The binder covered a surface made mostly of loops on its target, a GIY-YIG nuclease family protein from Pseudomonadota. Aromatic side chains offered places to pack, while charged groups and exposed backbone among them offered polar partners. All structures and effects on binding described here came from computational prediction, and none from experiment.

Target sequence: MTSETPGPKRTDGWVYVLSNPAWPGYVKVGSSLDARDRLRSYQTSSPFRDYTLECLVQVPDRRGFERSLHTALEGHRVGHTEWFRVHPQDVRNILNDMNKELP

Starting binder sequence: SEIEEKAKKLAGEIKNASEEKLRKMLDEFLEEFIKEGLISEKDEEVKFFVKPMKENISSLKLRQFLGDVYAKLESEEQKRKFLEILEKIVKKYN

Modelled complex:
Amino acid sequence: MTSETPGPKRTDGWVYVLSNPAWPGYVKVGSSLDARDRLRSYQTSSPFRDYTLECLVQVPDRRGFERSLHTALEGHRVGHTEWFRVHPQDVRNILNDMNKELP
Amino acid sequence: SEIEEKAKKLAGEIKNASEEKLRKMLDEFLEEFIKEGLISEKDEEVKFFVKPMKENISSLKLRQFLGDVYAKLESEEQKRKFLEILEKIVKKYN
């Protein structure tokens, strides 16, 4: 019988902000344990996807940081998605302020 | 990946399609993808994109939508069905 012991919980990781030229004025916000693999899925691994990485931040609590960013952007959220109607520069400004508050 | 290369080539043929053709293609893609289970009518991102895509269609929007659909496919069978649908519709309007 094979025993599967999960490794330690991973809370650190990356929060990313993506844009797509088909949808100017919108961004998608997410988090990942491995930003390189996640970006590949948005840019090269699927045919004819052309997402641009606008922001990438390495943080000790990726899901908490993502939630904080979603909260800061909540008034711009598109439906029940992880897309937001904001310009990338505005998101970068918010991220810069959030990073100043990290210990 | 052979399927990815064929899909890229077919999607390239969309670049010069008129807005009228693009809207008809989008409607047929949505119908076929839903029928074959490649997307769900309940997918919130699909719901978000369909209306604004129809209102201001472009080959870029349609191609990015197709890429987003492909990226969510989990099996080789689904990818083959995607390619069959793509080929059929692109050739119909080419």

The binder's first helix lay against target Pro47 and Phe48. Its third helix crossed target Trp23, Lys28 and the stretch from Val78 to Trp83, and its fourth ran from the loop around target Asn20 to Arg49 and Tyr51. Each trial modified the incumbent, the best design so far, and was judged against it.

## Trial 1: L60K and G67E

Together, L60K and G67E ranked far lower than the starting design. Binder Leu60 had rested on target Pro21 and Ala22, while Gly67 had grazed target Ser46, Phe48 and Arg49. The variant could not be placed reliably on the target. Either a charge at a nonpolar contact or added bulk beside the loop could have been responsible.

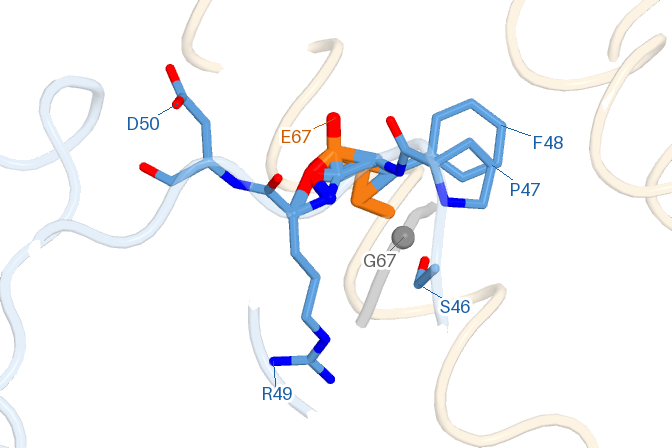
G67E beside target Ser46 to Asp50, with the old residue in gray, the new side chain in orange and target residues in blue. Only one of the repeated predictions is pictured each time, with dashes for its possible hydrogen bonds; the text goes by what most predictions agree on, which may be fewer bonds.

## Trial 2: K8H and R63K

The pair K8H and R63K was inferior by the score. Binder His8 kept the contact with target Pro47 and added a hydrogen bond to its backbone, and Lys63 packed against target Phe48, which arginine had only brushed. However, binder Gln64 lost its hydrogen bonds to the backbone of target Phe48 and Asp50, which may have outweighed these gains.

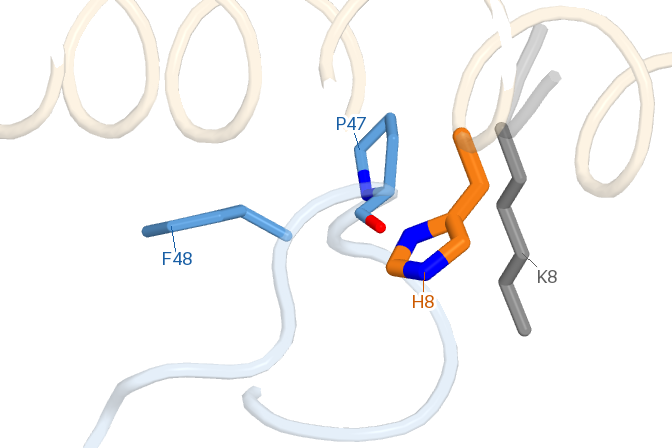
K8H with target Pro47 and Phe48.

## Trial 3: E45K and R63N

Combining E45K with R63N was predicted to be severely damaging. Binder Glu45 had formed a salt bridge with target Lys28 and lain against Thr81 and Trp83, whereas binder Arg63 had made little contact. No dependable binding mode emerged. Repulsion between the two lysines is a plausible cause, although the charge reversal was not tested alone.

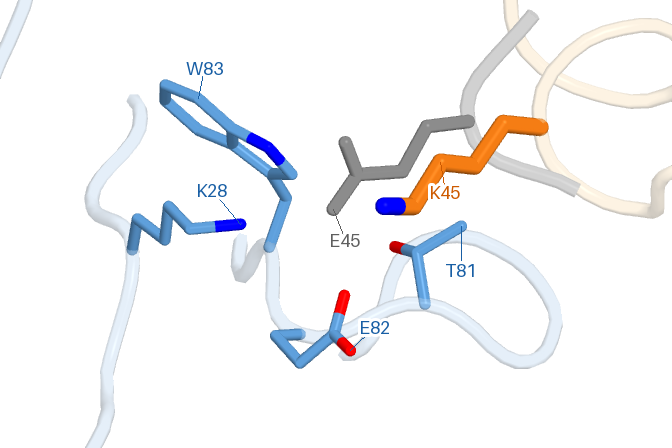
E45K with target Lys28, Thr81, Glu82 and Trp83.

## Trial 4: R63H

On its own, R63H ranked lower. The histidine sat against target Phe48 more fully than arginine had, but binder Ala7 moved from that ring to target Pro47. Binder Gln64 also traded its hydrogen bonds with target Asn20 and the Phe48 backbone for bonding to Trp23. Closer packing here seemed to unsettle neighboring contacts.

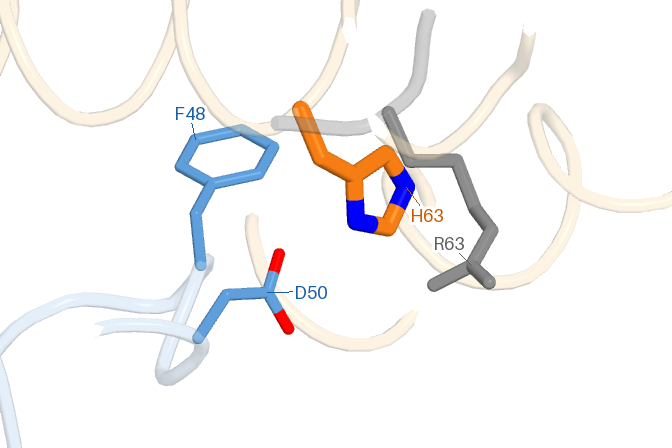
R63H near target Phe48 and Asp50.

## Trial 5: E45D and R63Q

The substitutions E45D and R63Q were expected to hurt greatly, and they yielded no trustworthy complex. Aspartate preserved the charge of binder Glu45 but, being one methylene shorter, may have failed to reach target Lys28 and Trp83. The replacement of binder Arg63, at the edge of target Phe48, could also have contributed.

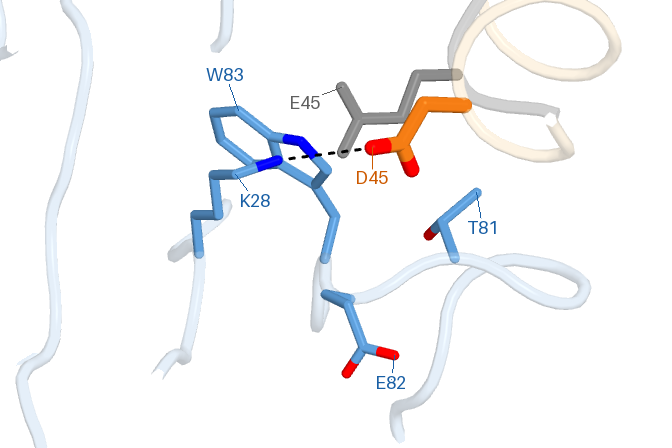
E45D among target Lys28, Thr81, Glu82 and Trp83.

## Trial 6: F48I and D68E

With F48I and D68E, the design ranked below the incumbent. Binder Ile48 still touched target Val78, and Glu68 retained the salt bridge to target Arg49 and the hydrogen bond to Tyr51. The cost may have arisen elsewhere, as binder Glu45 left target Trp83 and binder Gln64 switched from target Asn20 to Trp23.

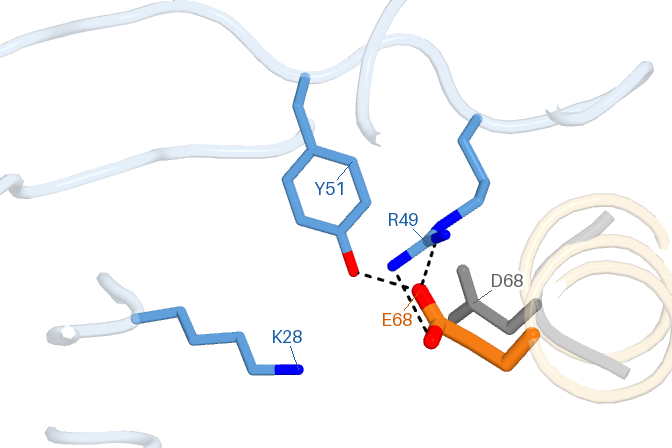
D68E with target Lys28, Arg49 and Tyr51.

## Trial 7: K8F

The single substitution K8F was far inferior by the score. Binder Lys8 had lain against target Pro47, and with phenylalanine the binder's position became uncertain. Aromatic rings often pack well on proline, so the original contact did not explain the result.

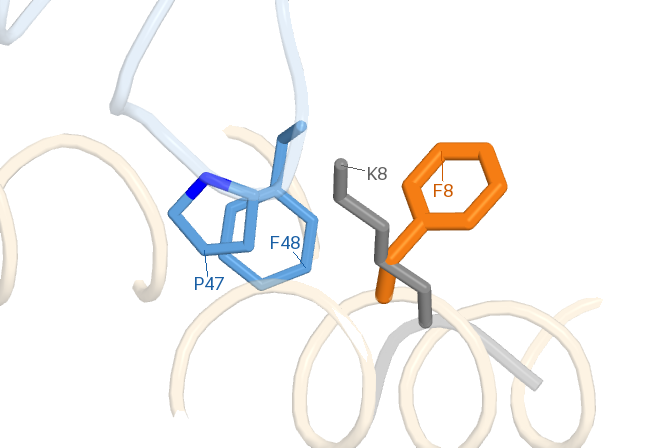
K8F beside target Pro47 and Phe48.

## Trial 8: Q64M and D68V

Introducing Q64M and D68V was predicted to be highly damaging. Binder Gln64 had hydrogen-bonded to target Asn20 and the backbone of Phe48 and Asp50, while binder Asp68 had engaged target Arg49 and Tyr51. Nonpolar side chains cannot reproduce that network, which probably explains why no credible complex was found.

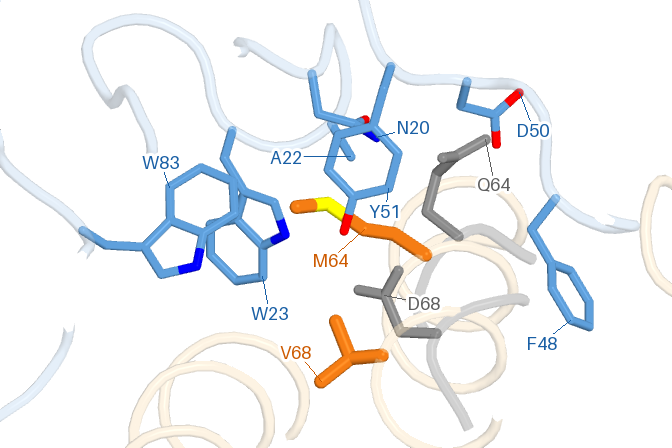
Q64M and D68V amid target Asn20, Trp23, Phe48, Asp50 and Tyr51.

## Trial 9: K8R

K8R was expected to hurt binding. Binder Arg8 preserved lysine's packing against target Pro47 and bonded to its backbone, but also brought a positive charge close to target Arg49. Meanwhile, binder Gln64 lost its bonds to target Asn20 and the Phe48 backbone. Repulsion, rearrangement or both may account for the decline.

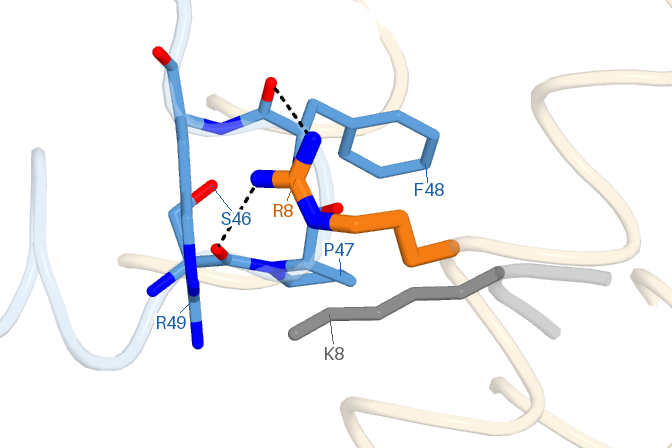
K8R with target Ser46, Pro47, Phe48 and Arg49.

## Trial 10: E44T and G67Q

The variant carrying E44T and G67Q ranked lower. Binder Thr44 touched target His80 as glutamate had. Where glycine had made scant contact, binder Gln67 packed against target Ser46, Phe48 and Tyr51 and bonded to the Phe48 backbone. The binder shifted, perhaps to make room, and although its Arg63 gained a salt bridge to target Asp50, its Gln64 lost hydrogen bonds to target Asn20 and Phe48.

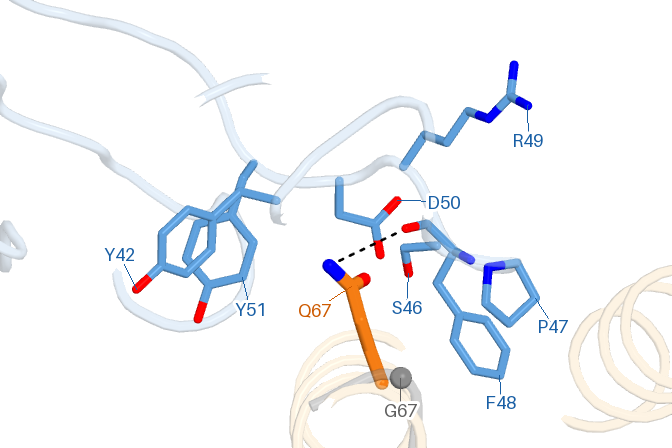
G67Q alongside target Tyr42 and Ser46 to Tyr51.

## Trial 11: F49I and R63E

F49I with R63E proved much inferior by the score. Binder Phe49 had nestled against target Trp23 and Trp83, and the variant had no well-defined placement. Losing that aromatic face was a likely cost, but could not be separated from the charge reversal at binder position 63.

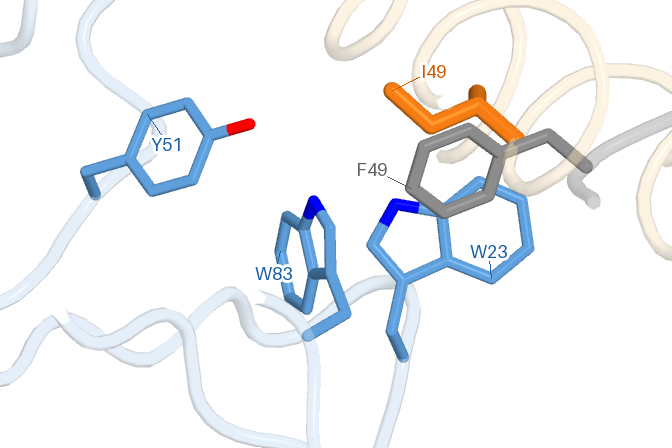
F49I with target Trp23, Tyr51 and Trp83.

## Trial 12: K61L

By itself, K61L ranked far lower. Binder Lys61 had packed against target Trp23, and no reliable arrangement was obtained with leucine. A long, flexible cation may suit the indole ring better than a branched hydrocarbon does.

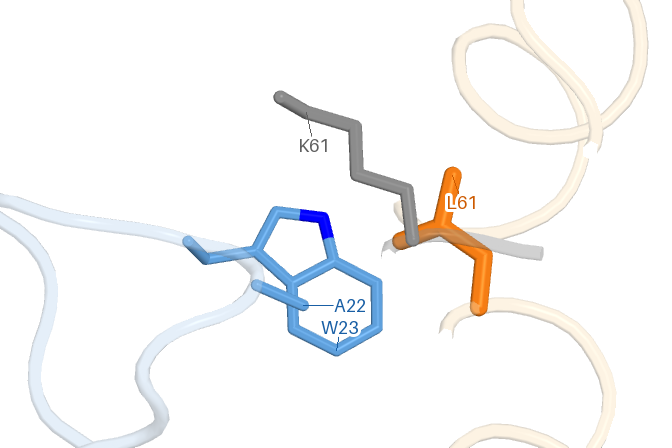
K61L beside target Ala22 and Trp23.

## Trial 13: K9E and F49Y

The combination of K9E and F49Y was predicted to be advantageous and became the incumbent. Binder Tyr49 kept the aromatic packing against target Trp23 and Trp83 and added a hydrogen bond to Trp83. Nearby, binder Phe48 gained contact with both tryptophans, and binder Glu44 bonded to the backbone of target His80. Binder position 9 had no persistent target contact before or after, so tyrosine was the likelier contributor, though neither substitution was isolated.

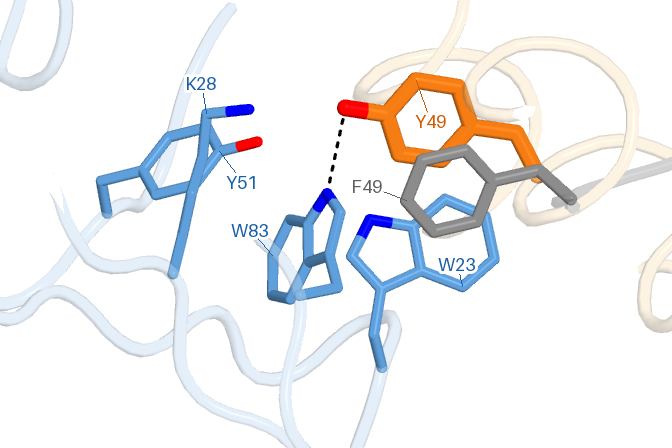
F49Y among target Trp23, Lys28, Tyr51 and Trp83.

## Trial 14: P52L

Added to this incumbent, P52L ranked far higher and was carried forward. Binder Pro52 had touched only target Trp23, whereas leucine reached Tyr26 as well. It probably filled this aromatic patch better, and removing a proline may also have steadied the third helix. The gain came even though binder Glu44 lost its recent hydrogen bond and binder Phe48 left target Trp23.

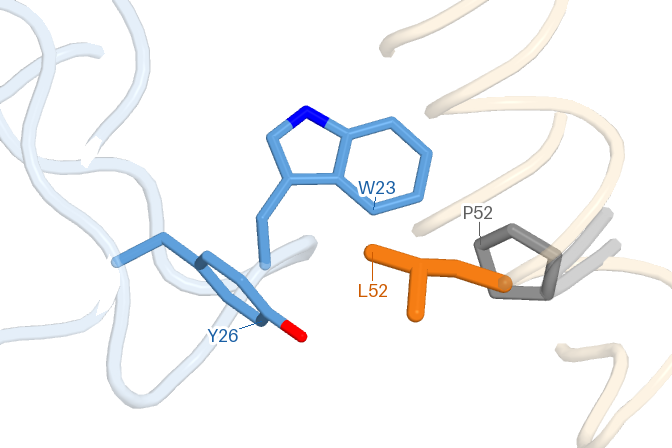
P52L with target Trp23 and Tyr26.

## Trial 15: A7M and K61R

A7M and K61R were predicted to be tolerated, ranking about level with the incumbent, and were not retained. Binder Met7 extended alanine's contact with target Phe48 to Pro47. Binder Arg61 packed against target Ala22 and Trp23 as lysine had and bonded to the Ala22 backbone, consistent with a preference for a long cation there. Binder Phe82 lost contact with target Phe48, possibly offsetting these additions.

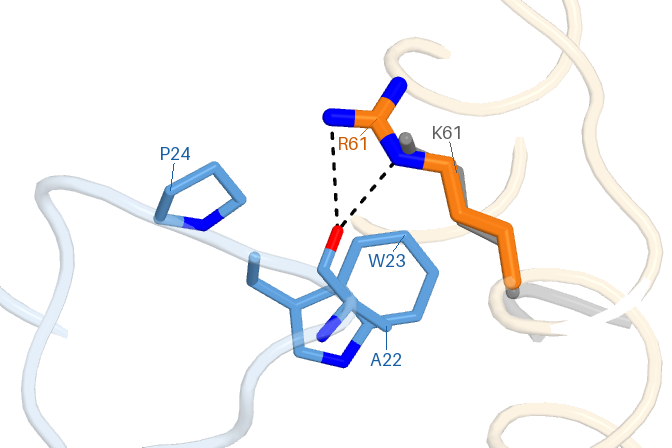
K61R near target Ala22, Trp23 and Pro24.

## Trial 16: Q64W

Q64W was expected to hurt binding substantially. The new ring packed broadly against target Asn20, Ala22, Trp23, Tyr51 and Trp83, but made none of glutamine's hydrogen bonds to Asn20, Asp50 or the loop backbone. Binder Asp68 also lost its hold on target Tyr51. Bulk appeared to be a poor replacement for polar complementarity at this site.

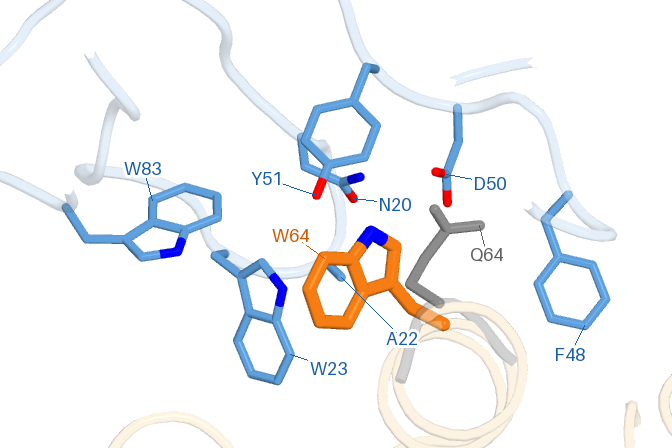
Q64W amid target Asn20, Trp23, Phe48, Asp50, Tyr51 and Trp83.

## Trial 17: F48V and Q64N

The pairing of F48V and Q64N was greatly inferior by the score. Binder Val48 touched target Val78 and Thr81 but gave up phenylalanine's contacts with Tyr26 and Trp83, and binder Tyr49 stopped packing against that tryptophan. Binder Asn64 retained only the bond to target Asn20, suggesting that the shorter amide could not span both loops. Either shortening could have been costly.

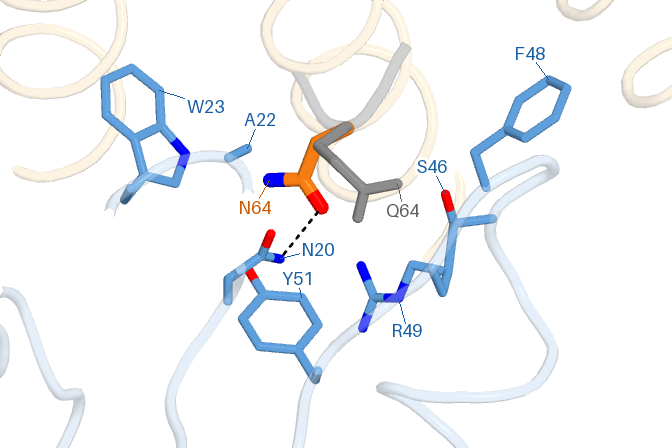
Q64N with target Asn20, Ala22, Trp23, Phe48, Arg49 and Tyr51.

## Trial 18: E44L and F48Y

E44L together with F48Y ranked far below the incumbent. Binder Glu44 had rested on target His80, and binder Phe48 on target Tyr26, Val78 and Trp83. The added hydroxyl may have fitted poorly, or leucine may have been unsuitable beside the histidine. Without a reliable complex, the cause remained open.

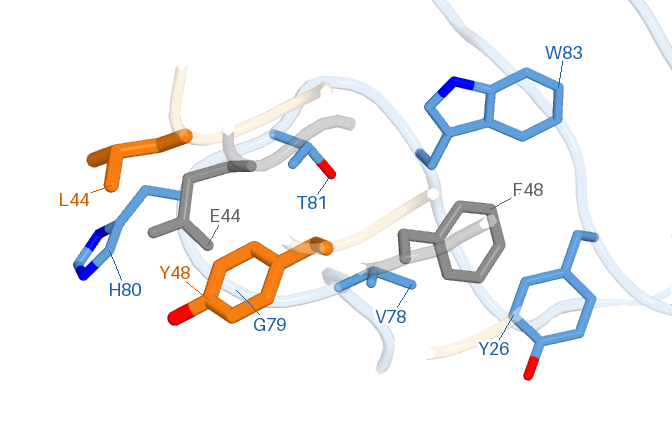
F48Y and E44L near target Tyr26, Val78, His80 and Trp83.

## The resulting design and the target's preferences

The best design came from trial 14 and carried K9E, F49Y and P52L. It ranked far higher than the starting binder, and its interface was predicted with confidence.

Final binder sequence: SEIEEKAKELAGEIKNASEEKLRKMLDEFLEEFIKEGLISEKDEEVKFYVKLMKENISSLKLRQFLGDVYAKLESEEQKRKFLEILEKIVKKYN

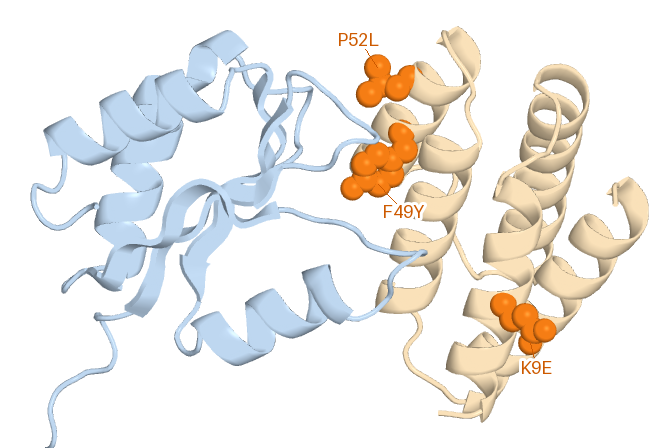
The whole final complex, with the target in pale blue, the binder in pale orange and side chains that differ from the start as orange spheres.

The predictions favored a binder that covered the target's Trp23, Tyr26 and Trp83 with well-fitted, largely nonpolar side chains. That meant phenylalanine at binder position 48, an aromatic ring at 49, probably best as a hydrogen-bonding tyrosine, and leucine in place of proline at 52. A long cation, lysine or arginine, suited binder position 61 beside target Trp23, while binder Ala7, Lys8, Ala11, Tyr70 and Phe82 gathered around target Phe48.

The favored polar contacts appeared to depend on length as well as chemistry. Binder Gln64 linked target Asn20 to the loop from Pro47 to Asp50, binder Glu45 paired with target Lys28, and binder Asp68 engaged target Arg49 and Tyr51, although the two acids were changed only alongside other substitutions. The predictions argued against the replacements tried for binder Lys8 and Arg63, against leucine at 61 and, less directly, against bulk at Gly67. Above all, they disfavored new contacts that came at the expense of the hydrogen bonds made by binder Gln64.